# Reading an antibody interface, one variant at a time

The target was a CsbD-like domain-containing protein from Streptococcaceae: MSEEKFNAKRDQVSGKIKETVGHLTDDKSLEAEGKAEHAKGKIAEVIDEAKDSIKGFVDHLSGKDKKE

The starting antibody Fv, numbered sequentially along each chain, was: VH: QITLKESGPTLVKPTQTLTLTCTVSGFSLTSYFVNWIRQPPGKALEWLGVISTTGKTLYNAAFMSRLTITKDNSKNQVVLTMNNMDPVDTATYYCARPISIQTFGLLLYWGQGTLVTVSS VL: DIQMTQSPSSLSASVGDRVTITCKASQDINYELAWYQQKPGKAPKLLIYDASTRATGVPDRFSGSGYGTDFTFTISSLQPEDIATYFCQQYADTNPTFGQGTKLEIK

Co-folded model of the target and the binder:
Amino acid sequence: MSEEKFNAKRDQVSGKIKETVGHLTDDKSLEAEGKAEHAKGKIAEVIDEAKDSIKGFVDHLSGKDKKE
Amino acid sequence: QITLKESGPTLVKPTQTLTLTCTVSGFSLTSYFVNWIRQPPGKALEWLGVISTTGKTLYNAAFMSRLTITKDNSKNQVVLTMNNMDPVDTATYYCARPISIQTFGLLLYWGQGTLVTVSS
Amino acid sequence: DIQMTQSPSSLSASVGDRVTITCKASQDINYELAWYQQKPGKAPKLLIYDASTRATGVPDRFSGSGYGTDFTFTISSLQPEDIATYFCQQYADTNPTFGQGTKLEIK
Repeated sequence: MSEEKFNAKRDQVSGKIKETVGHLTDDKSLEAEGKAEHAKGKIAEVIDEAKDSIKGFVDHLSGKDKKE
Repeated sequence: QITLKESGPTLVKPTQTLTLTCTVSGFSLTSYFVNWIRQPPGKALEWLGVISTTGKTLYNAAFMSRLTITKDNSKNQVVLTMNNMDPVDTATYYCARPISIQTFGLLLYWGQGTLVTVSS
Repeated sequence: DIQMTQSPSSLSASVGDRVTITCKASQDINYELAWYQQKPGKAPKLLIYDASTRATGVPDRFSGSGYGTDFTFTISSLQPEDIATYFCQQYADTNPTFGQGTKLEIK
């Protein structure tokens, strides 16, 4: 797992829990921080998945992905 | 010394309401969340819900329609109420405190548990 | 909901054996995974949290590893007092879920 994917998933999990604890404890600052962290992680993951898809397509065109 | 102890009826008839009390010692209900978990005989543990330091609650969606968790901070008591009990609800019921407030689901301190049997 | 699947469901081993139990999450849970020991008639006891951190007072023969979806729990040298059911639990979302357990017996 790349460092970027690891950081993205860590941020999603940490952000989701932080948001929930913030809501349950009436801590609006913590809740907002958690929402932002979760969103940041989701955006980073989507970008990284798009990079992988582009690379796979490019490798296919160049013949790196041998069929059968 | 941190302790939790569940108390309440051990036999409940189908359709009746279960009420269990968790009495805590060694920590304040204003400082830590308290979770309820159950374990049907020979089966996996099931998380039921949690009550926060402020009294807000979060429930397992599977039980949300018939589950209520309340507390009395001055009496060190957390109360579980579950309506419309059925024989499938036969289980050992636990209350538990998380290791820290930062994650409510990582459970360090558990009560001894109380077996609740639901039968005619 | 995140499903936690343990393997094996039971095992029998001798004192001194190395014991390995695995847990698989139905989706990525980062390292938010705990291992518990439960003896008959007793409440669960937390052994390992954050996949690999031993709880206070837990002997060093107990260890854990993994990240994402695949996790491993190991007893390096089985002792007679280790007879119990062991199970994993994820706390990565708002609905903590538990594995079905692995019953460990000593032959």

Every structure and every verdict on binding here came from prediction, not measurement.

## CDR-H2 and the light-chain loops

The first variant paired heavy-chain T54R with light-chain A92I, and its predicted binding was weaker than that of the parent sequence, meaning the best design so far. Heavy-chain Thr54 had hydrogen-bonded to the backbone of target Leu24 and rested against Thr25, while light-chain Ala92 had grazed target Val13 and Ile17. Both replacements were bulkier, but the complex could not be modelled reliably, so the cause stayed unclear.

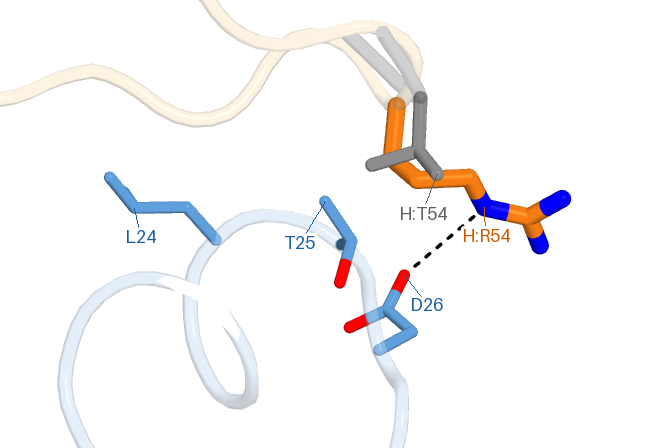
Heavy-chain T54R beside target Leu24, Thr25 and Asp26, with the old side chain in gray, the new one in orange and target residues in blue. Each close-up shows one of several predicted models, with close polar atoms joined by dashes; only those that persist from model to model count as bonds in the text.

With light-chain D28Y, the predicted interaction gained strength over the parent sequence. Aspartate had contacted only target Lys9, whereas tyrosine also reached Phe6 and Val13. Its ring probably covered this largely hydrophobic stretch of helix better than a short, charged side chain could. The substitution was carried forward.

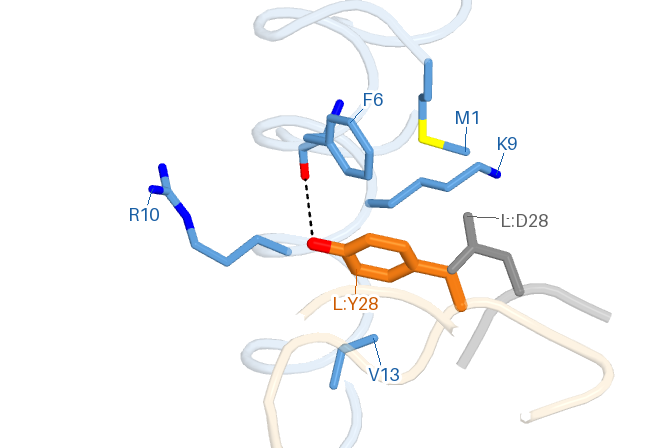
Light-chain D28Y with target Met1, Phe6, Lys9, Arg10 and Val13.

Compared with the parent sequence, the binder carrying heavy-chain T54S/light-chain Y91W showed a loss of predicted affinity. Heavy-chain Ser54 hydrogen-bonded to target Asp26 but gave up threonine's bond to the Leu24 backbone and its packing against Thr25 and Asp26. Light-chain Trp91, like the tyrosine before it, only brushed target Ile17, apparently offering little in return.

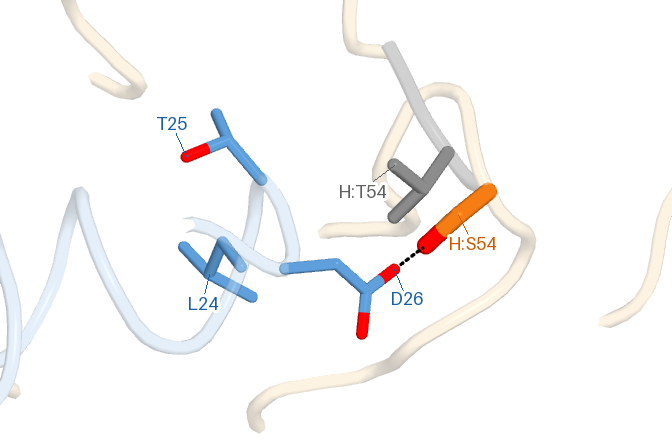
Heavy-chain T54S with target Leu24, Thr25 and Asp26.

## Along the target helix

Next came light-chain N30S/E32N, whose modelled binding was stronger than that of the parent sequence. Light-chain Ser30 kept asparagine's contact with target Val13 but not Arg10, and position 32 stayed at the fringe of Val13. Light-chain Ala92 now settled against that same valine. A closer fit or the removal of a negative charge may have helped, and both substitutions were kept.

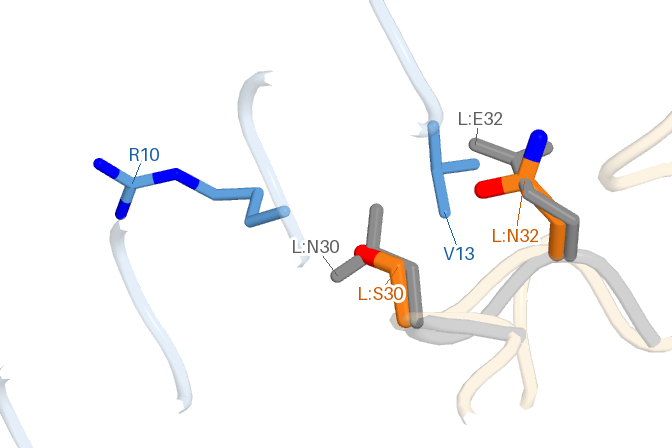
Light-chain N30S/E32N with target Arg10 and Val13.

The computed interaction of the heavy-chain Q102E variant kept the strength of the parent sequence. Glutamine and glutamate alike only skimmed target Ile17 and Val21, suggesting that this CDR-H3 position was too peripheral for the charge to matter. The parent sequence stayed unchanged.

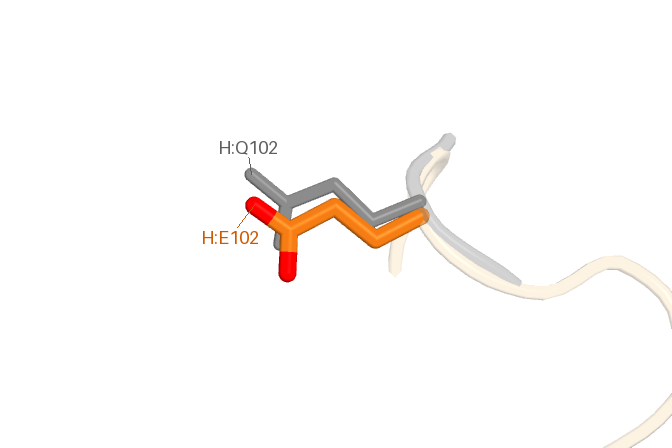
Heavy-chain Q102E, with no target residue near enough to be drawn.

Relative to the parent sequence, light-chain S30Q/A92V brought a loss of expected affinity. Light-chain Val92 still met target Val13, but Gln30 traded serine's packing there for glancing contacts with target Arg10 and Val13. Elsewhere, hydrogen bonds to the backbones of target Phe6 and His23 disappeared, which may have outweighed new heavy-chain contacts with target Leu24 and Asp26.

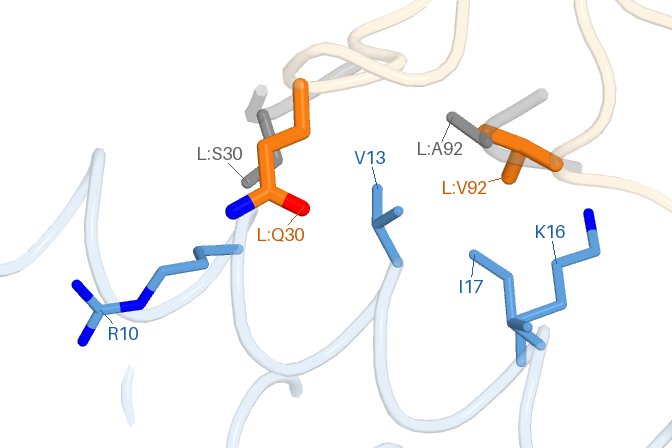
Light-chain S30Q/A92V with target Arg10, Val13, Lys16 and Ile17.

For light-chain Y28D/A92D, predicted binding was far weaker than that of the parent sequence. Light-chain Tyr28 had touched target Met1, Lys9 and Val13 and hydrogen-bonded to the Phe6 backbone, while aspartate held no lasting contact. The binder shifted, and light-chain position 92 exchanged its packing against target Val13 for a backbone hydrogen bond with Ser14. Two carboxylates were probably poor neighbours for that hydrophobic valine.

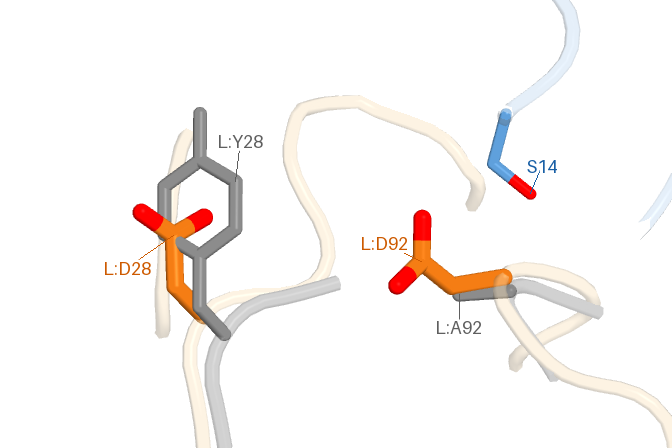
Light-chain Y28D/A92D with target Ser14, the parent binder overlaid on the variant's pose.

## Around target Leu24 and across to CDR-L3

The modelled interaction of the heavy-chain K56Y variant lost a great deal of strength against the parent sequence. This CDR-H2 lysine had formed a salt bridge with target Asp26, hydrogen-bonded to the His23 backbone and lain against Leu24. Tyrosine touched Leu24 and Asp26 but made neither polar interaction, and two light-chain contacts with target Val13 also went. Packing alone apparently could not replace the charged amine.

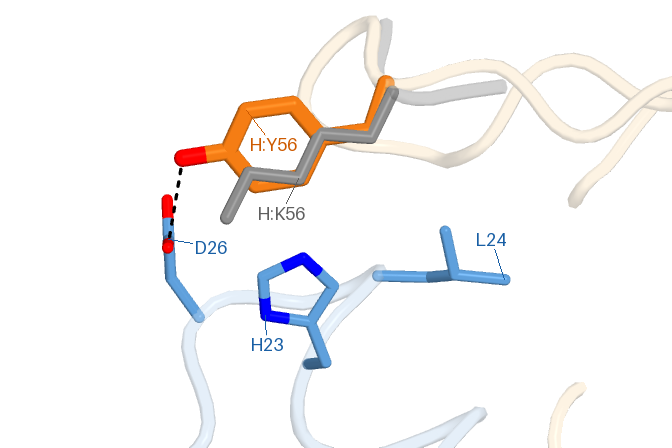
Heavy-chain K56Y with target His23, Leu24 and Asp26.

Against the parent sequence, the binder with heavy-chain T54L/light-chain Y91W showed a drop in predicted affinity. Light-chain Trp91 made fuller contact with target Ile17 than tyrosine had. Heavy-chain Leu54 still lay against target Thr25 and Asp26, but had no hydroxyl to bond to the Leu24 backbone. That missing bond was a plausible cause, although the tryptophan could have contributed.

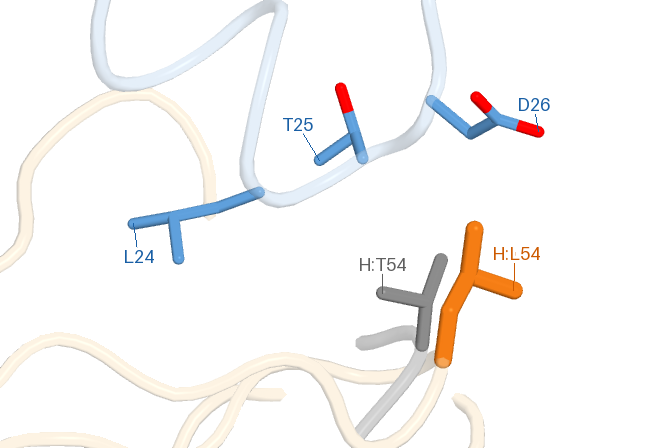
Heavy-chain T54L with target Leu24, Thr25 and Asp26.

Heavy-chain S52L/light-chain A92W was assessed next, and its computed binding was far weaker than that of the parent sequence. Heavy-chain Ser52 had hydrogen-bonded to the target Leu24 backbone, and light-chain Ala92 had sat against target Val13. Large side chains may have crowded these close approaches, but no dependable structure emerged to show it.

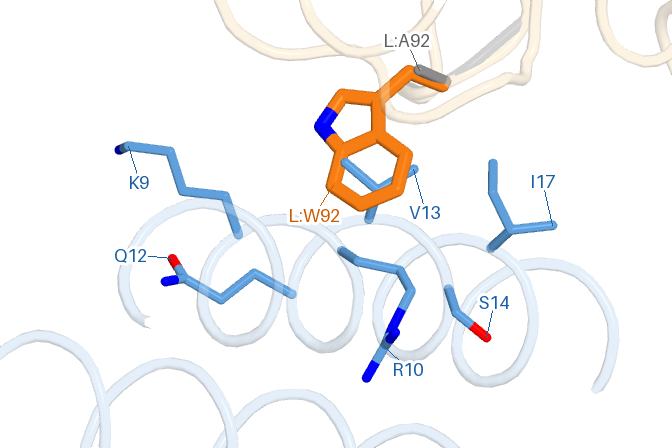
Light-chain A92W overlaid on the parent pose, near target residues including Val13, Ser14 and Ile17.

With heavy-chain L58Y, the predicted interaction lost much of the parent sequence's strength. Leucine had only brushed target Thr20 and Leu24, and the tyrosine variant could not be placed with confidence. Such light contacts did not explain so large an effect, though there may have been no room for a rigid ring.

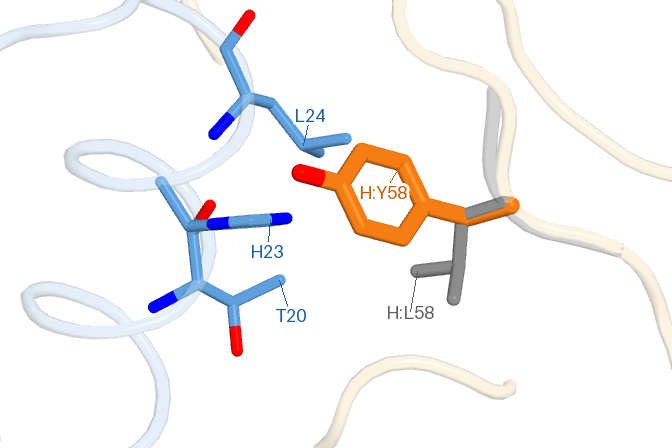
Heavy-chain L58Y overlaid on the parent pose, with target Thr20, His23 and Leu24.

## CDR-L1 and the third loops

Compared with the parent sequence, the binder carrying heavy-chain Q102E/light-chain S30V showed a gain in predicted affinity. Where serine had met only target Val13, light-chain Val30 also engaged Phe6, Lys9 and Arg10. Light-chain Tyr31 gained contact with target Phe6, although Tyr28 lost its hydrogen bond there and its contact with Val13. Heavy-chain Glu102 remained peripheral and had made no difference alone, so the compact, nonpolar valine probably earned the gain. Both substitutions were carried forward.

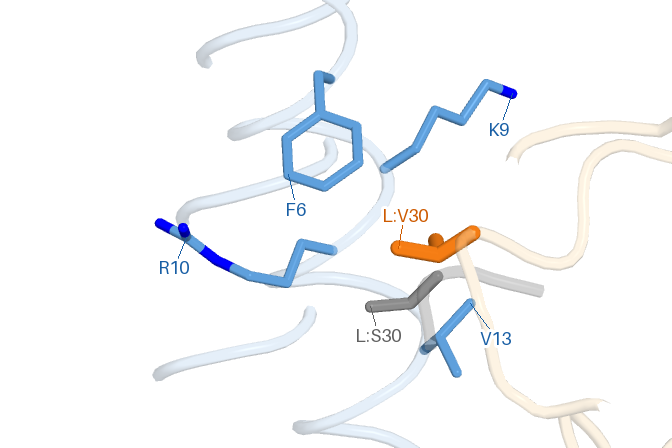
Light-chain S30V with target Phe6, Lys9, Arg10 and Val13.

For light-chain V30Y, modelled binding was far weaker than that of the new parent sequence. Tyrosine retained target Phe6 and Arg10 but lost Lys9 and Val13, and light-chain Tyr31 came away from target Phe6. The ring seemed too large for the spot that valine had filled.

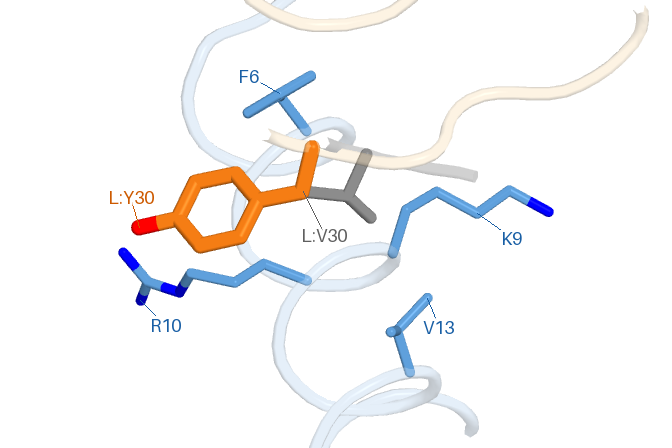
Light-chain V30Y with target Phe6, Lys9, Arg10 and Val13.

The predicted interaction of light-chain Y28T/T94N roughly matched the parent sequence in strength. Light-chain Thr28 kept target Lys9 but lost Met1, while light-chain Asn94 gave up target Lys16 and added a hydrogen bond to Thr20. The changes may have cancelled out, or each may have mattered little. Neither was kept.

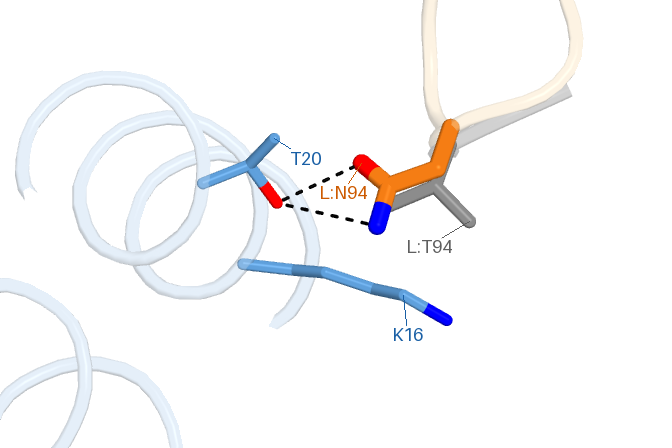
Light-chain T94N with target Lys16 and Thr20.

## The heavy-chain loops at the helix tip

Relative to the parent sequence, heavy-chain S52Y/T54N brought a large loss of expected affinity. Both original hydroxyl residues had hydrogen-bonded to the backbone of target Leu24, near the end of the helix, where carbonyl groups often need partners. The replacements may have disrupted that arrangement, but the modelled complex was too uncertain to tell.

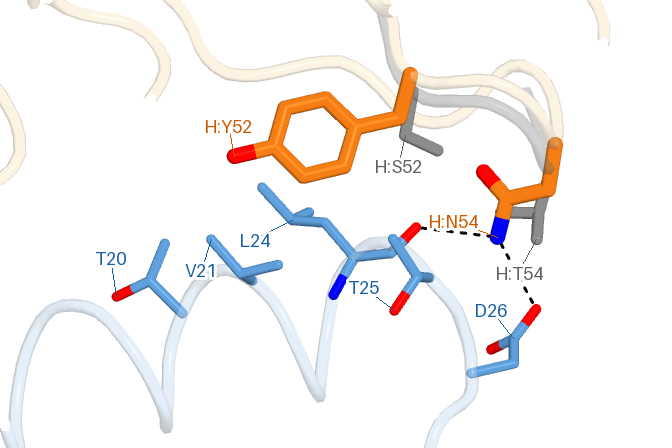
Heavy-chain S52Y/T54N with target Thr20, Val21, Leu24, Thr25 and Asp26.

In the heavy-chain F104S variant, predicted binding was weaker than that of the parent sequence. Phenylalanine had lightly touched target Thr20 and Val21, whereas serine grazed only Val21. Heavy-chain Ile101 picked up target Thr25, but heavy-chain Leu58 slipped off target Leu24, so the ring may have helped shape the surrounding interface.

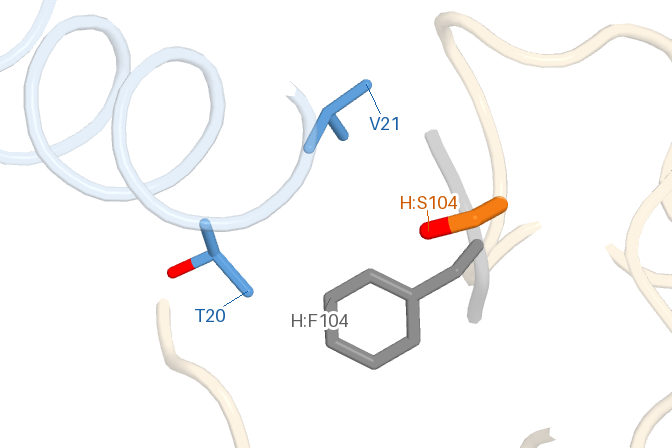
Heavy-chain F104S with target Thr20 and Val21.

The computed interaction of heavy-chain F33N/L58Q fell far below the parent sequence in strength. Heavy-chain Phe33, in CDR-H1, had covered target Leu24 and Thr25, but asparagine found no stable contact. Heavy-chain Gln58 replaced leucine's packing against target Leu24 with faint contacts there and at Thr20. Together, the polar replacements probably stripped that target leucine of much of its hydrophobic cover.

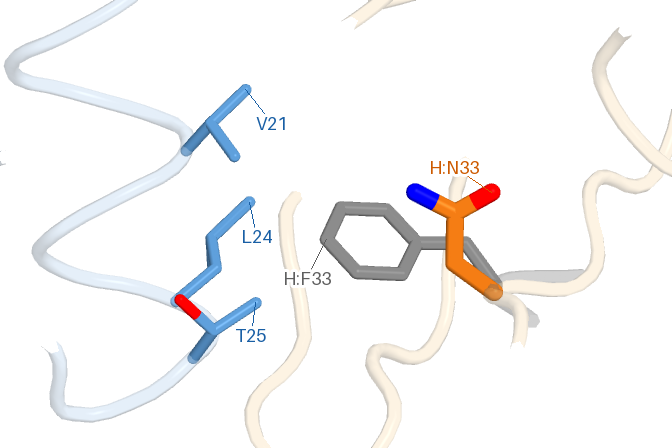
Heavy-chain F33N with target Val21, Leu24 and Thr25.

## The whole interface

The best design carried heavy-chain Q102E and light-chain D28Y/N30V/E32N, and was predicted to bind far more strongly than the start, with moderate confidence in its modelled interface.

Its sequence was: VH: QITLKESGPTLVKPTQTLTLTCTVSGFSLTSYFVNWIRQPPGKALEWLGVISTTGKTLYNAAFMSRLTITKDNSKNQVVLTMNNMDPVDTATYYCARPISIETFGLLLYWGQGTLVTVSS VL: DIQMTQSPSSLSASVGDRVTITCKASQYIVYNLAWYQQKPGKAPKLLIYDASTRATGVPDRFSGSGYGTDFTFTISSLQPEDIATYFCQQYADTNPTFGQGTKLEIK

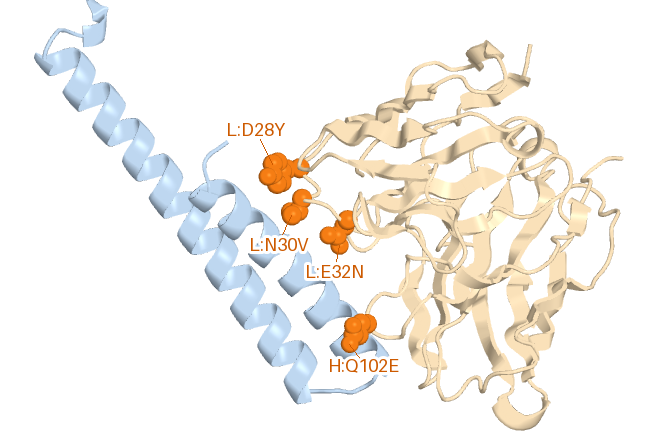
The final complex, with the target in pale blue, the binder in pale orange and side chains that differ from the start as orange spheres.

Around target Leu24, the predictions favored keeping the heavy-chain contacts intact: hydrophobic Phe33 and Leu58 for packing, the small hydroxyl residues Ser52 and Thr54 for bonds to the target backbone, and positively charged Lys56 opposite target Asp26. Nearby, heavy-chain Phe104 was preferred to serine.

Along target Phe6 to Val13, they favored a compact hydrophobic residue at light-chain position 30 and tyrosine over aspartate at 28, where threonine was also tolerated alongside T94N. Small light-chain Ala92 looked worth keeping, although it, like heavy-chain positions 52 and 54, was only ever changed together with another residue. The things to avoid, by these predictions, were aromatic rings at light-chain 30 or heavy-chain 56 and 58, paired acidic residues near target Val13, and polar replacements for the hydrophobic cover on target Leu24.